A nanobody against a putative enzyme from Alphaproteobacteria

The most distinctive residue of this site was a strand methionine that offered a binder both a greasy side chain and a backbone free for hydrogen bonding. It belonged to the target, a putative enzyme from Alphaproteobacteria, and the binder was a nanobody. Nothing here was made or tested, so all structures and binding effects are computed predictions.

Target sequence: MQHDAITRAAGEGGASRFEDDAHVLTVRVYYEDTDAGGVVYYANYLKYAERARSAMLRLGGWENGRLTRGEYPGQDGGVMFVMRAFAVDYRRSAVLDDLLTVRTRVTRIKGATLEMAQTVMRGDEILVEAQAKLACVSATSLRPARIPEALRADLAARMR

Starting nanobody: QVQLQESGGGLVQAGGSLRLSCAASGSISPINPMGWYRQAPGKQRELLASINTYLLTSYADSVKDRFTISRDNAKNTVYLQINSLKPEDTAVYYCNSVNLLPNGFLDEYWGQGTQVTVSS

A model of the two together, with the target as the first chain:
Amino acid sequence: MQHDAITRAAGEGGASRFEDDAHVLTVRVYYEDTDAGGVVYYANYLKYAERARSAMLRLGGWENGRLTRGEYPGQDGGVMFVMRAFAVDYRRSAVLDDLLTVRTRVTRIKGATLEMAQTVMRGDEILVEAQAKLACVSATSLRPARIPEALRADLAARMR
Amino acid sequence: QVQLQESGGGLVQAGGSLRLSCAASGSISPINPMGWYRQAPGKQRELLASINTYLLTSYADSVKDRFTISRDNAKNTVYLQINSLKPEDTAVYYCNSVNLLPNGFLDEYWGQGTQVTVSS
């Protein structure tokens, strides 16, 4: 199945979805996410953010493993996205059993770089705001590599 | 944590060959590129060859006709076959291993190095 067909058939329930110019992932807080007091350990927000970025790509037809192995048409070798910077503003804590949403919006795309705004919410309440700067790199040498054109075009289209 | 042990260096005559080995132990991520670098005295460390968990490889142009990287995932070991050695290949050869962490950042590890000396 071509990635365009997968993209048009997206809609895997409510947990991962596109809304306007953003992607939304629903996340339940479990014991493994919290400290002894039932409060989400701050480093786990980075993991929620990563899951949301990966879920956004997957919903659009782009699997990290396939990108890494160079398996999409038009790829010139395997690529992967790596974090260059992640700036976080922690406003309020999440606790055990909270149902959170992670909203992800692409804010800038260049040849080998991708920037995103990510917000962790509980209902309408903002808990964490983050800015992610990612680089596209060769999956073998880790040197900068261009974002595959079909992927770049898909991401740019969602910014509109 | 990842620990790297290089071996296989030594003294060899020009035109000869060596096989370098790098055994990795510890917590190795599913996406784990590994590579071989070298550094001659007074020069910058240069990437020679790399290989990822899926056995995809990349080579520096300067060595691609003489060097071959390979990987045994069952042993977590990466090899560099270095053929047709020249005196200018004399350097300390370093193994590098990189984990892609769940948060998206890279975590990088280096071996202690193994000396390769090529006599004329």

Numbering runs sequentially along each chain, without an antibody scheme. In the starting model, the binder's CDR3 met that methionine, Met83, through Gly104, while Phe105 beside it lay against the target's Met83, Ala85 and Phe86. CDR2 reached the target's loop around Thr140 and a helix carrying Thr68 and Arg69. Each variant was built on, and compared with, the best design so far, the incumbent.

The first edit, P33V, replaced a CDR1 proline resting on the target's Leu142. Predicted affinity went up, and the variant became the incumbent. Valine touched the same leucine, so the gain may have come from a closer hydrophobic fit or a less constrained backbone.

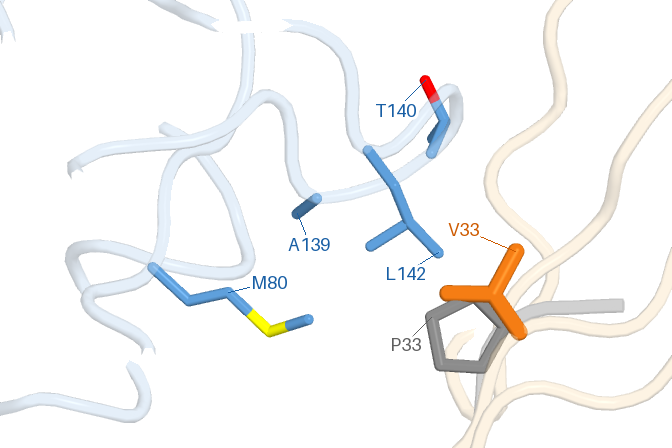
P33V near the target's Met80 and Leu142, with the old side chain gray, the new one orange and target residues blue. Dashes in these pictures mark polar contacts in a single prediction; the text counts only contacts that most of the models share.

L106M changed the CDR3 leucine that lay against the target's Val82. The variant was predicted to lose affinity, and Leu106 stayed. Methionine still reached Val82, but its more flexible chain probably cost more to hold in place than a compact leucine.

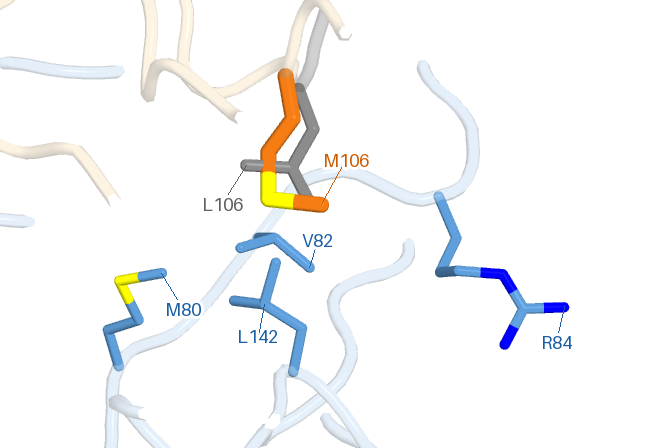
L106M with the target's Met80, Val82, Arg84 and Leu142.

Y54W enlarged the CDR2 tyrosine that sat on the target's Thr68 and Arg69. Relative to the incumbent, it made the modelled interaction much weaker and was dropped. The variant could not be placed reliably on the target, leaving no contacts to interpret. The larger ring may not have fitted against the helix, but that is conjecture.

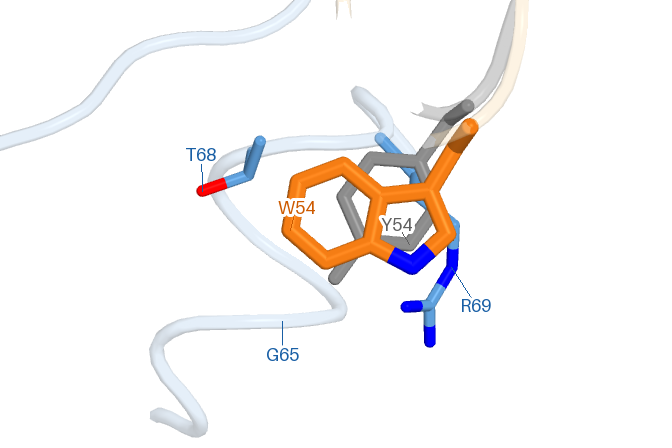
Y54W with the target's Gly65, Thr68 and Arg69.

L100I altered a CDR3 leucine that only grazed the target's Met80 and Val82. Predicted affinity fell sharply, so leucine was kept. Isoleucine packed against Met80, which hardly explains such a loss. Branching next to the backbone may have disturbed the shape of the loop.

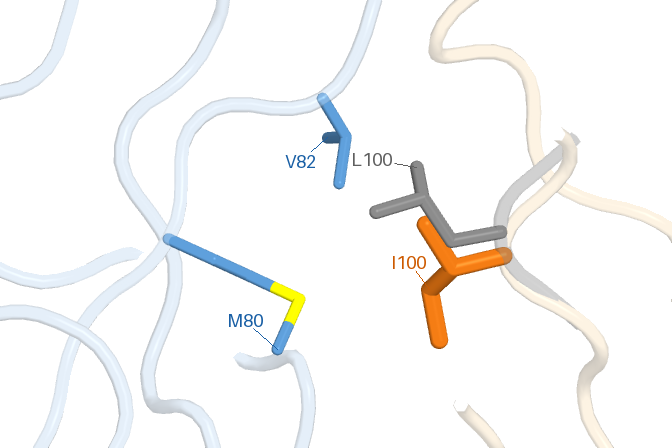
L100I beside the target's Met80 and Val82.

S58Y/D107Q paired two edits. In CDR2, Ser58 brushed the target's Thr140 and Ser141, while Asp107 in CDR3 had no lasting contact. The variant was expected to gain affinity, and both edits were carried forward. Tyr58 lay across Thr140 and Ser141 and hydrogen-bonded to the target's Arg143, whereas Gln107 remained out of steady contact. The tyrosine looked the likelier cause, though this variant could not separate its effect from the removal of a negative charge.

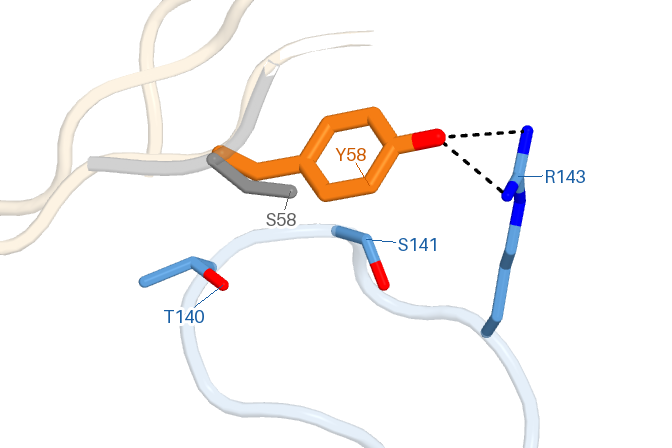
S58Y with the target's Thr140, Ser141 and Arg143.

S50R/P102R introduced two arginines. Ser50 in CDR2 had been hydrogen-bonded to the backbone of the target's Thr140, and Pro102 in CDR3 had leaned on the target's Lys47. The pair made the predicted interaction weaker, and neither was kept. Arg50 bonded instead to the backbone of Ser141 and touched Leu142, while Arg102 stayed against Lys47. Crowding at position 50, like charges meeting at 102 or the loss of proline's rigidity could each have contributed.

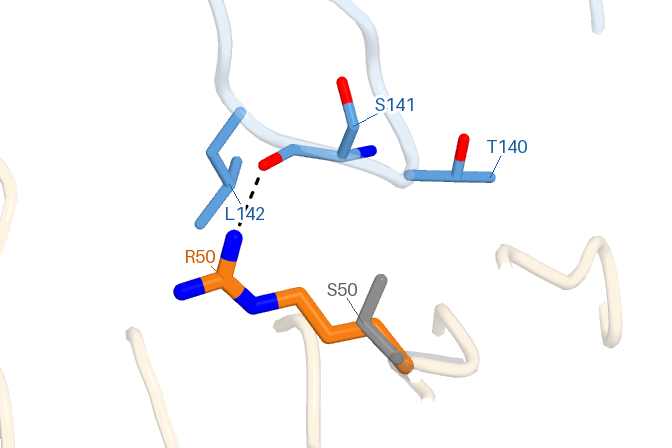
S50R with the target's Thr140, Ser141 and Leu142.

S50Y alone replaced the same serine, with its bond to the Thr140 backbone. Computed affinity dropped steeply, and the incumbent stood. Tyrosine pressed on the target's Ser141 and Arg143, and the nanobody shifted. Its Ile31, Val33 and Tyr37 found new contacts with the target's Leu142, Ser141 and Arg143, respectively. However, its Asn52 lost a bond to the Ala139 backbone, and Tyr54 left Thr68 and Arg69. The ring apparently needed more room than the original pose allowed.

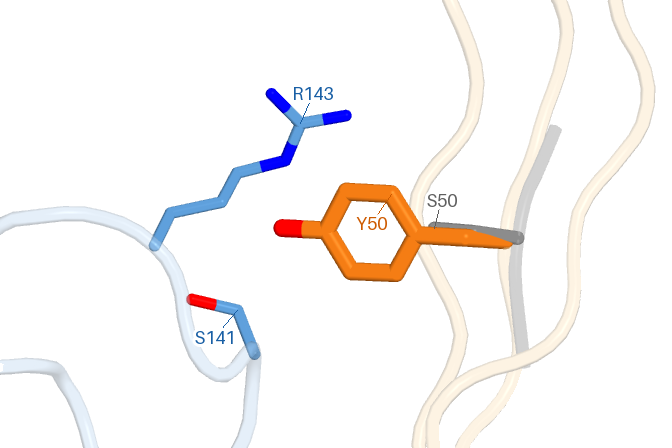
S50Y with the target's Ser141 and Arg143, the old binder superimposed on the new pose.

N103T changed a CDR3 asparagine that touched the target's Leu46. The variant was predicted to gain affinity and took over as the incumbent. Threonine kept that contact, and its backbone now hydrogen-bonded to the target's Arg53. A compact side chain bearing both a methyl and a hydroxyl plausibly suited a spot where a leucine sits among charged residues.

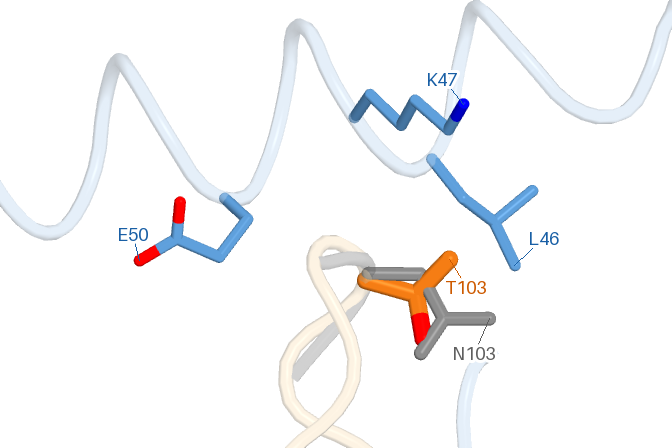
N103T with the target's Leu46, Lys47 and Glu50.

Y58S reverted the binder's tyrosine, which covered the target's Thr140 and Ser141 and bonded to Arg143, while leaving Gln107 in place. This made the modelled interaction weaker, so Tyr58 stayed. Serine merely skimmed the loop and lost the bond to Arg143. The reversion showed that the tyrosine contributed in its own right, probably through both ring and hydroxyl.

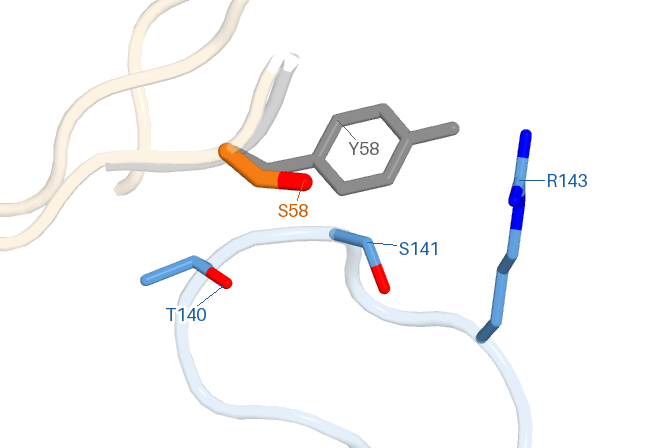
Y58S with the target's Thr140, Ser141 and Arg143.

S50T/T57S made two small swaps in CDR2, where Ser50 bonded to the target's Thr140 backbone and Thr57 touched that residue only lightly. Predicted affinity stayed about the same, and the incumbent was retained. Thr50 preserved the hydrogen bond, and Ser57 was just as peripheral as before. Position 50 seemed able to take an extra methyl with the hydroxyl intact.

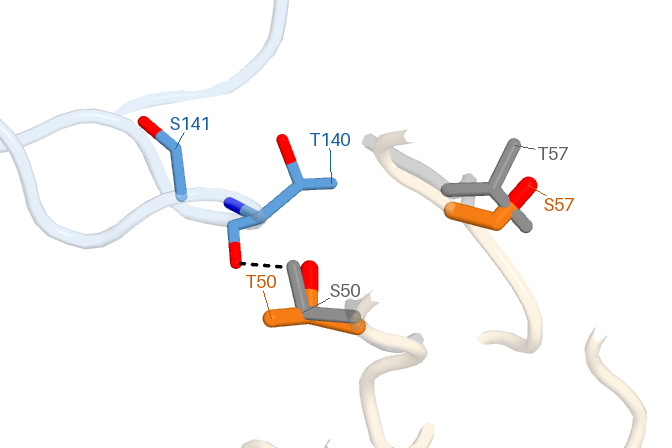
S50T/T57S beside the target's Thr140 and Ser141.

Y58I/G104A changed both the tyrosine on the target's Thr140, Ser141 and Arg143 and the glycine that shared a backbone hydrogen bond with Met83. The variant was expected to lose affinity and was set aside. Ile58 still covered Thr140 and Ser141 but could not bond to Arg143. Ala104 kept the backbone bond and added packing against Met83. Elsewhere in the binder, Ser50 lost its bond to Thr140, Thr103 lost its bond to Arg53, and Leu56 traded Arg69 for Thr140. Either the missing hydroxyl or the added methyl could have unsettled the interface.

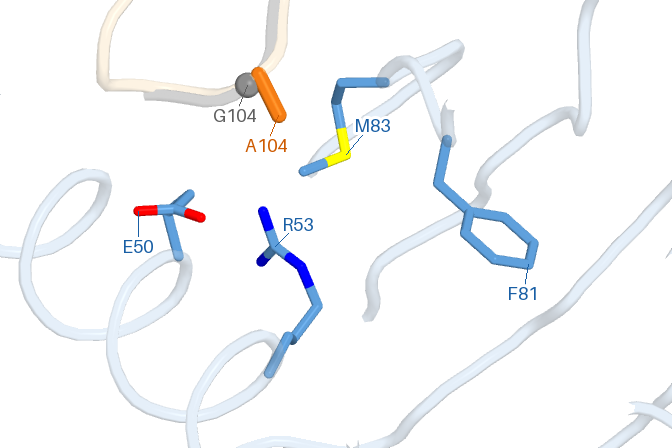
G104A with the target's Glu50, Arg53, Phe81 and Met83.

S50L/T57S again replaced the serine bonded to the target's Thr140 backbone and the threonine that grazed Thr140. Relative to the incumbent, the predicted interaction was weaker, and the pair was discarded. Leu50 touched Ser141 but offered no hydrogen bond, and Ser57 remained marginal. The binder's Leu56 also came off Arg69, and Tyr58 off Thr140. Since T57S had been tolerated alongside Thr50, the bulkier, nonpolar leucine was the probable cause.

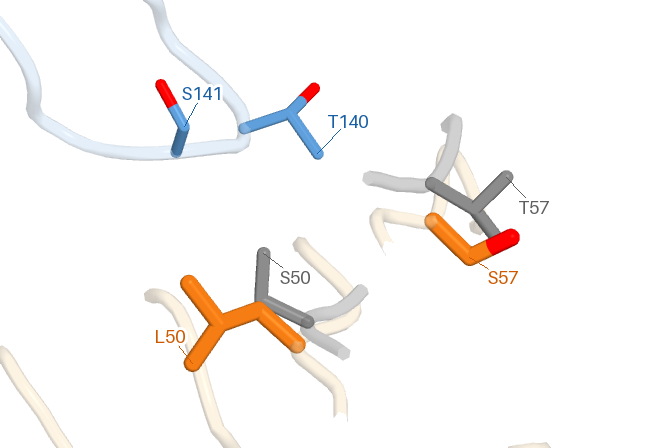
S50L/T57S beside the target's Thr140 and Ser141.

L100F put an aromatic ring in place of the CDR3 leucine, which by then just brushed the target's Val82. Computed affinity was essentially unchanged, so Leu100 remained. Phenylalanine packed against both Met80 and Val82 without evident benefit. Like leucine, it is unbranched at the beta carbon, which fitted the idea that isoleucine's problem had been shape rather than size.

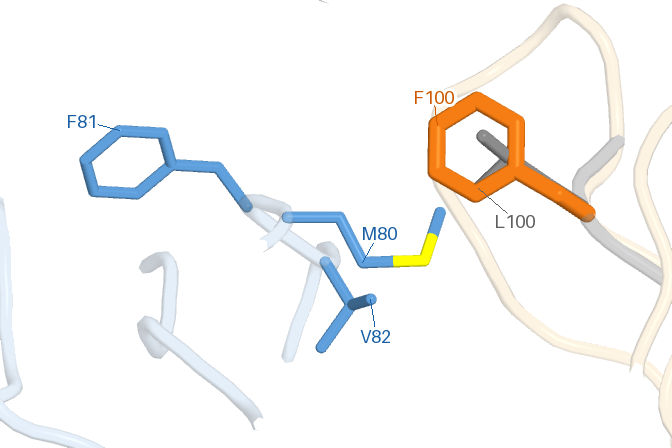
L100F with the target's Met80, Phe81 and Val82.

T103V exchanged a hydroxyl for a methyl on the binder's threonine, which touched the target's Leu46 and bonded through its backbone to Arg53. The variant was predicted to lose affinity, and Thr103 was kept. Valine retained both contacts and reached the target's Lys47, while the binder's Pro102 lost touch with that lysine. The backbone bond alone thus seemed insufficient to explain threonine's advantage, and its hydroxyl may have suited the charged surroundings better.

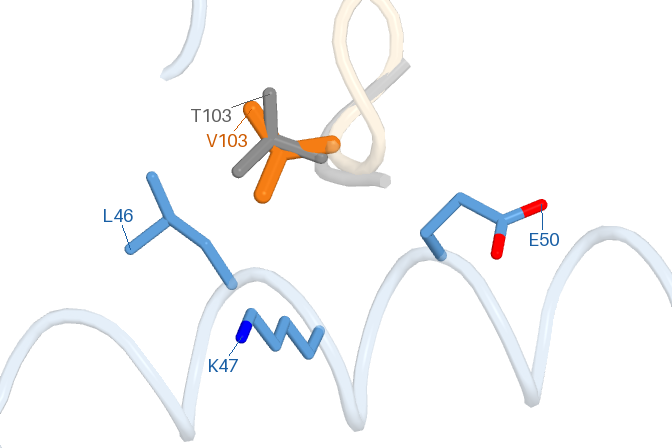
T103V with the target's Leu46, Lys47 and Glu50.

G104Y placed a large side chain on the glycine whose backbone paired with the target's Met83. It made the modelled interaction far weaker and was rejected. Tyrosine kept that pairing, hydrogen-bonded to the target's Glu50, Ser54 and Asn64, and packed against Glu50, Phe81, Val82 and Met83. Its CDR3 neighbors suffered, though: Pro102 lost Lys47, Thr103 lost Arg53, and Phe105 lost Ala85. Accommodating the ring probably pushed the loop out of position. The Arg53 bond had also vanished in the variant carrying Ala104.

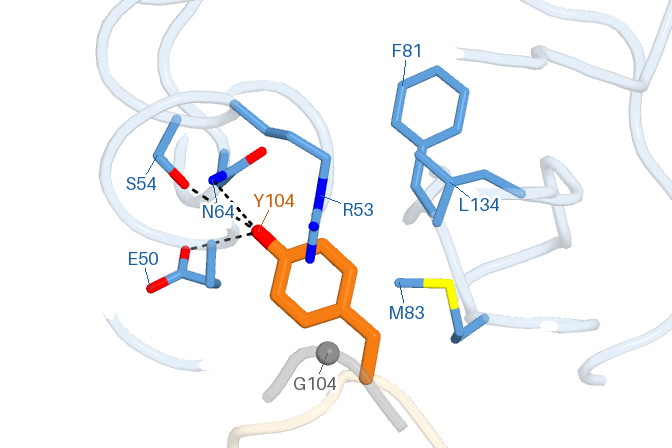
G104Y with the target's Glu50, Arg53, Ser54, Asn64, Phe81 and Met83.

The best design overall was P33V/S58Y/N103T/D107Q. It was predicted to bind far more strongly than the starting nanobody, and its interface was modelled with confidence.

Final nanobody: QVQLQESGGGLVQAGGSLRLSCAASGSISPINVMGWYRQAPGKQRELLASINTYLLTYYADSVKDRFTISRDNAKNTVYLQINSLKPEDTAVYYCNSVNLLPTGFLQEYWGQGTQVTVSS

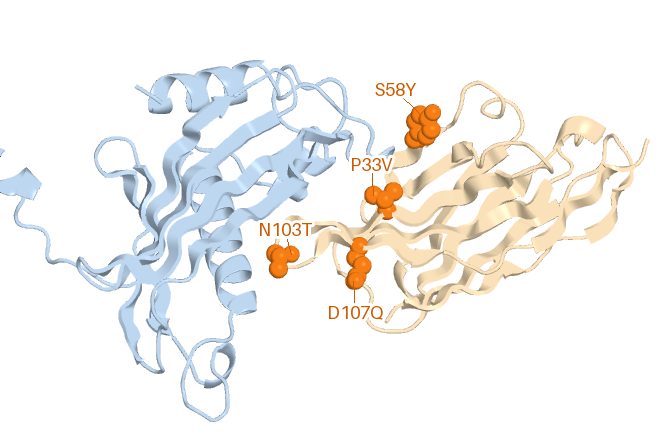
The final complex, with the target pale blue, the binder pale orange and side chains that differ from the start as orange spheres.

Along the target's strand, the predictions favored a close-lying CDR3, with Gly104 paired to the Met83 backbone, Phe105 over Met83, Ala85 and Phe86, and Leu106 on Val82. On the adjoining helix, they favored small, polar Thr103 by Leu46 and Arg53, with Pro102 against Lys47. The target's Ala139 to Arg143 loop was best served by a small hydroxyl residue at binder position 50, Asn52 bonded to its backbone, Tyr58 reaching Arg143, and Val33 and Val98 on Leu142. The binder's Tyr54 and Leu56 completed the interface at Arg69. Several of these residues, including Asn52, Leu56, Val98 and Phe105, were never varied, and Gln107 had no demonstrated role.

The predictions argued against bulk at binder positions 50 and 104, tryptophan at 54, serine at 58, isoleucine at 100, valine at 103 and methionine at 106. Above all, they favored side chains that added contact while leaving the existing backbone hydrogen bonds in place.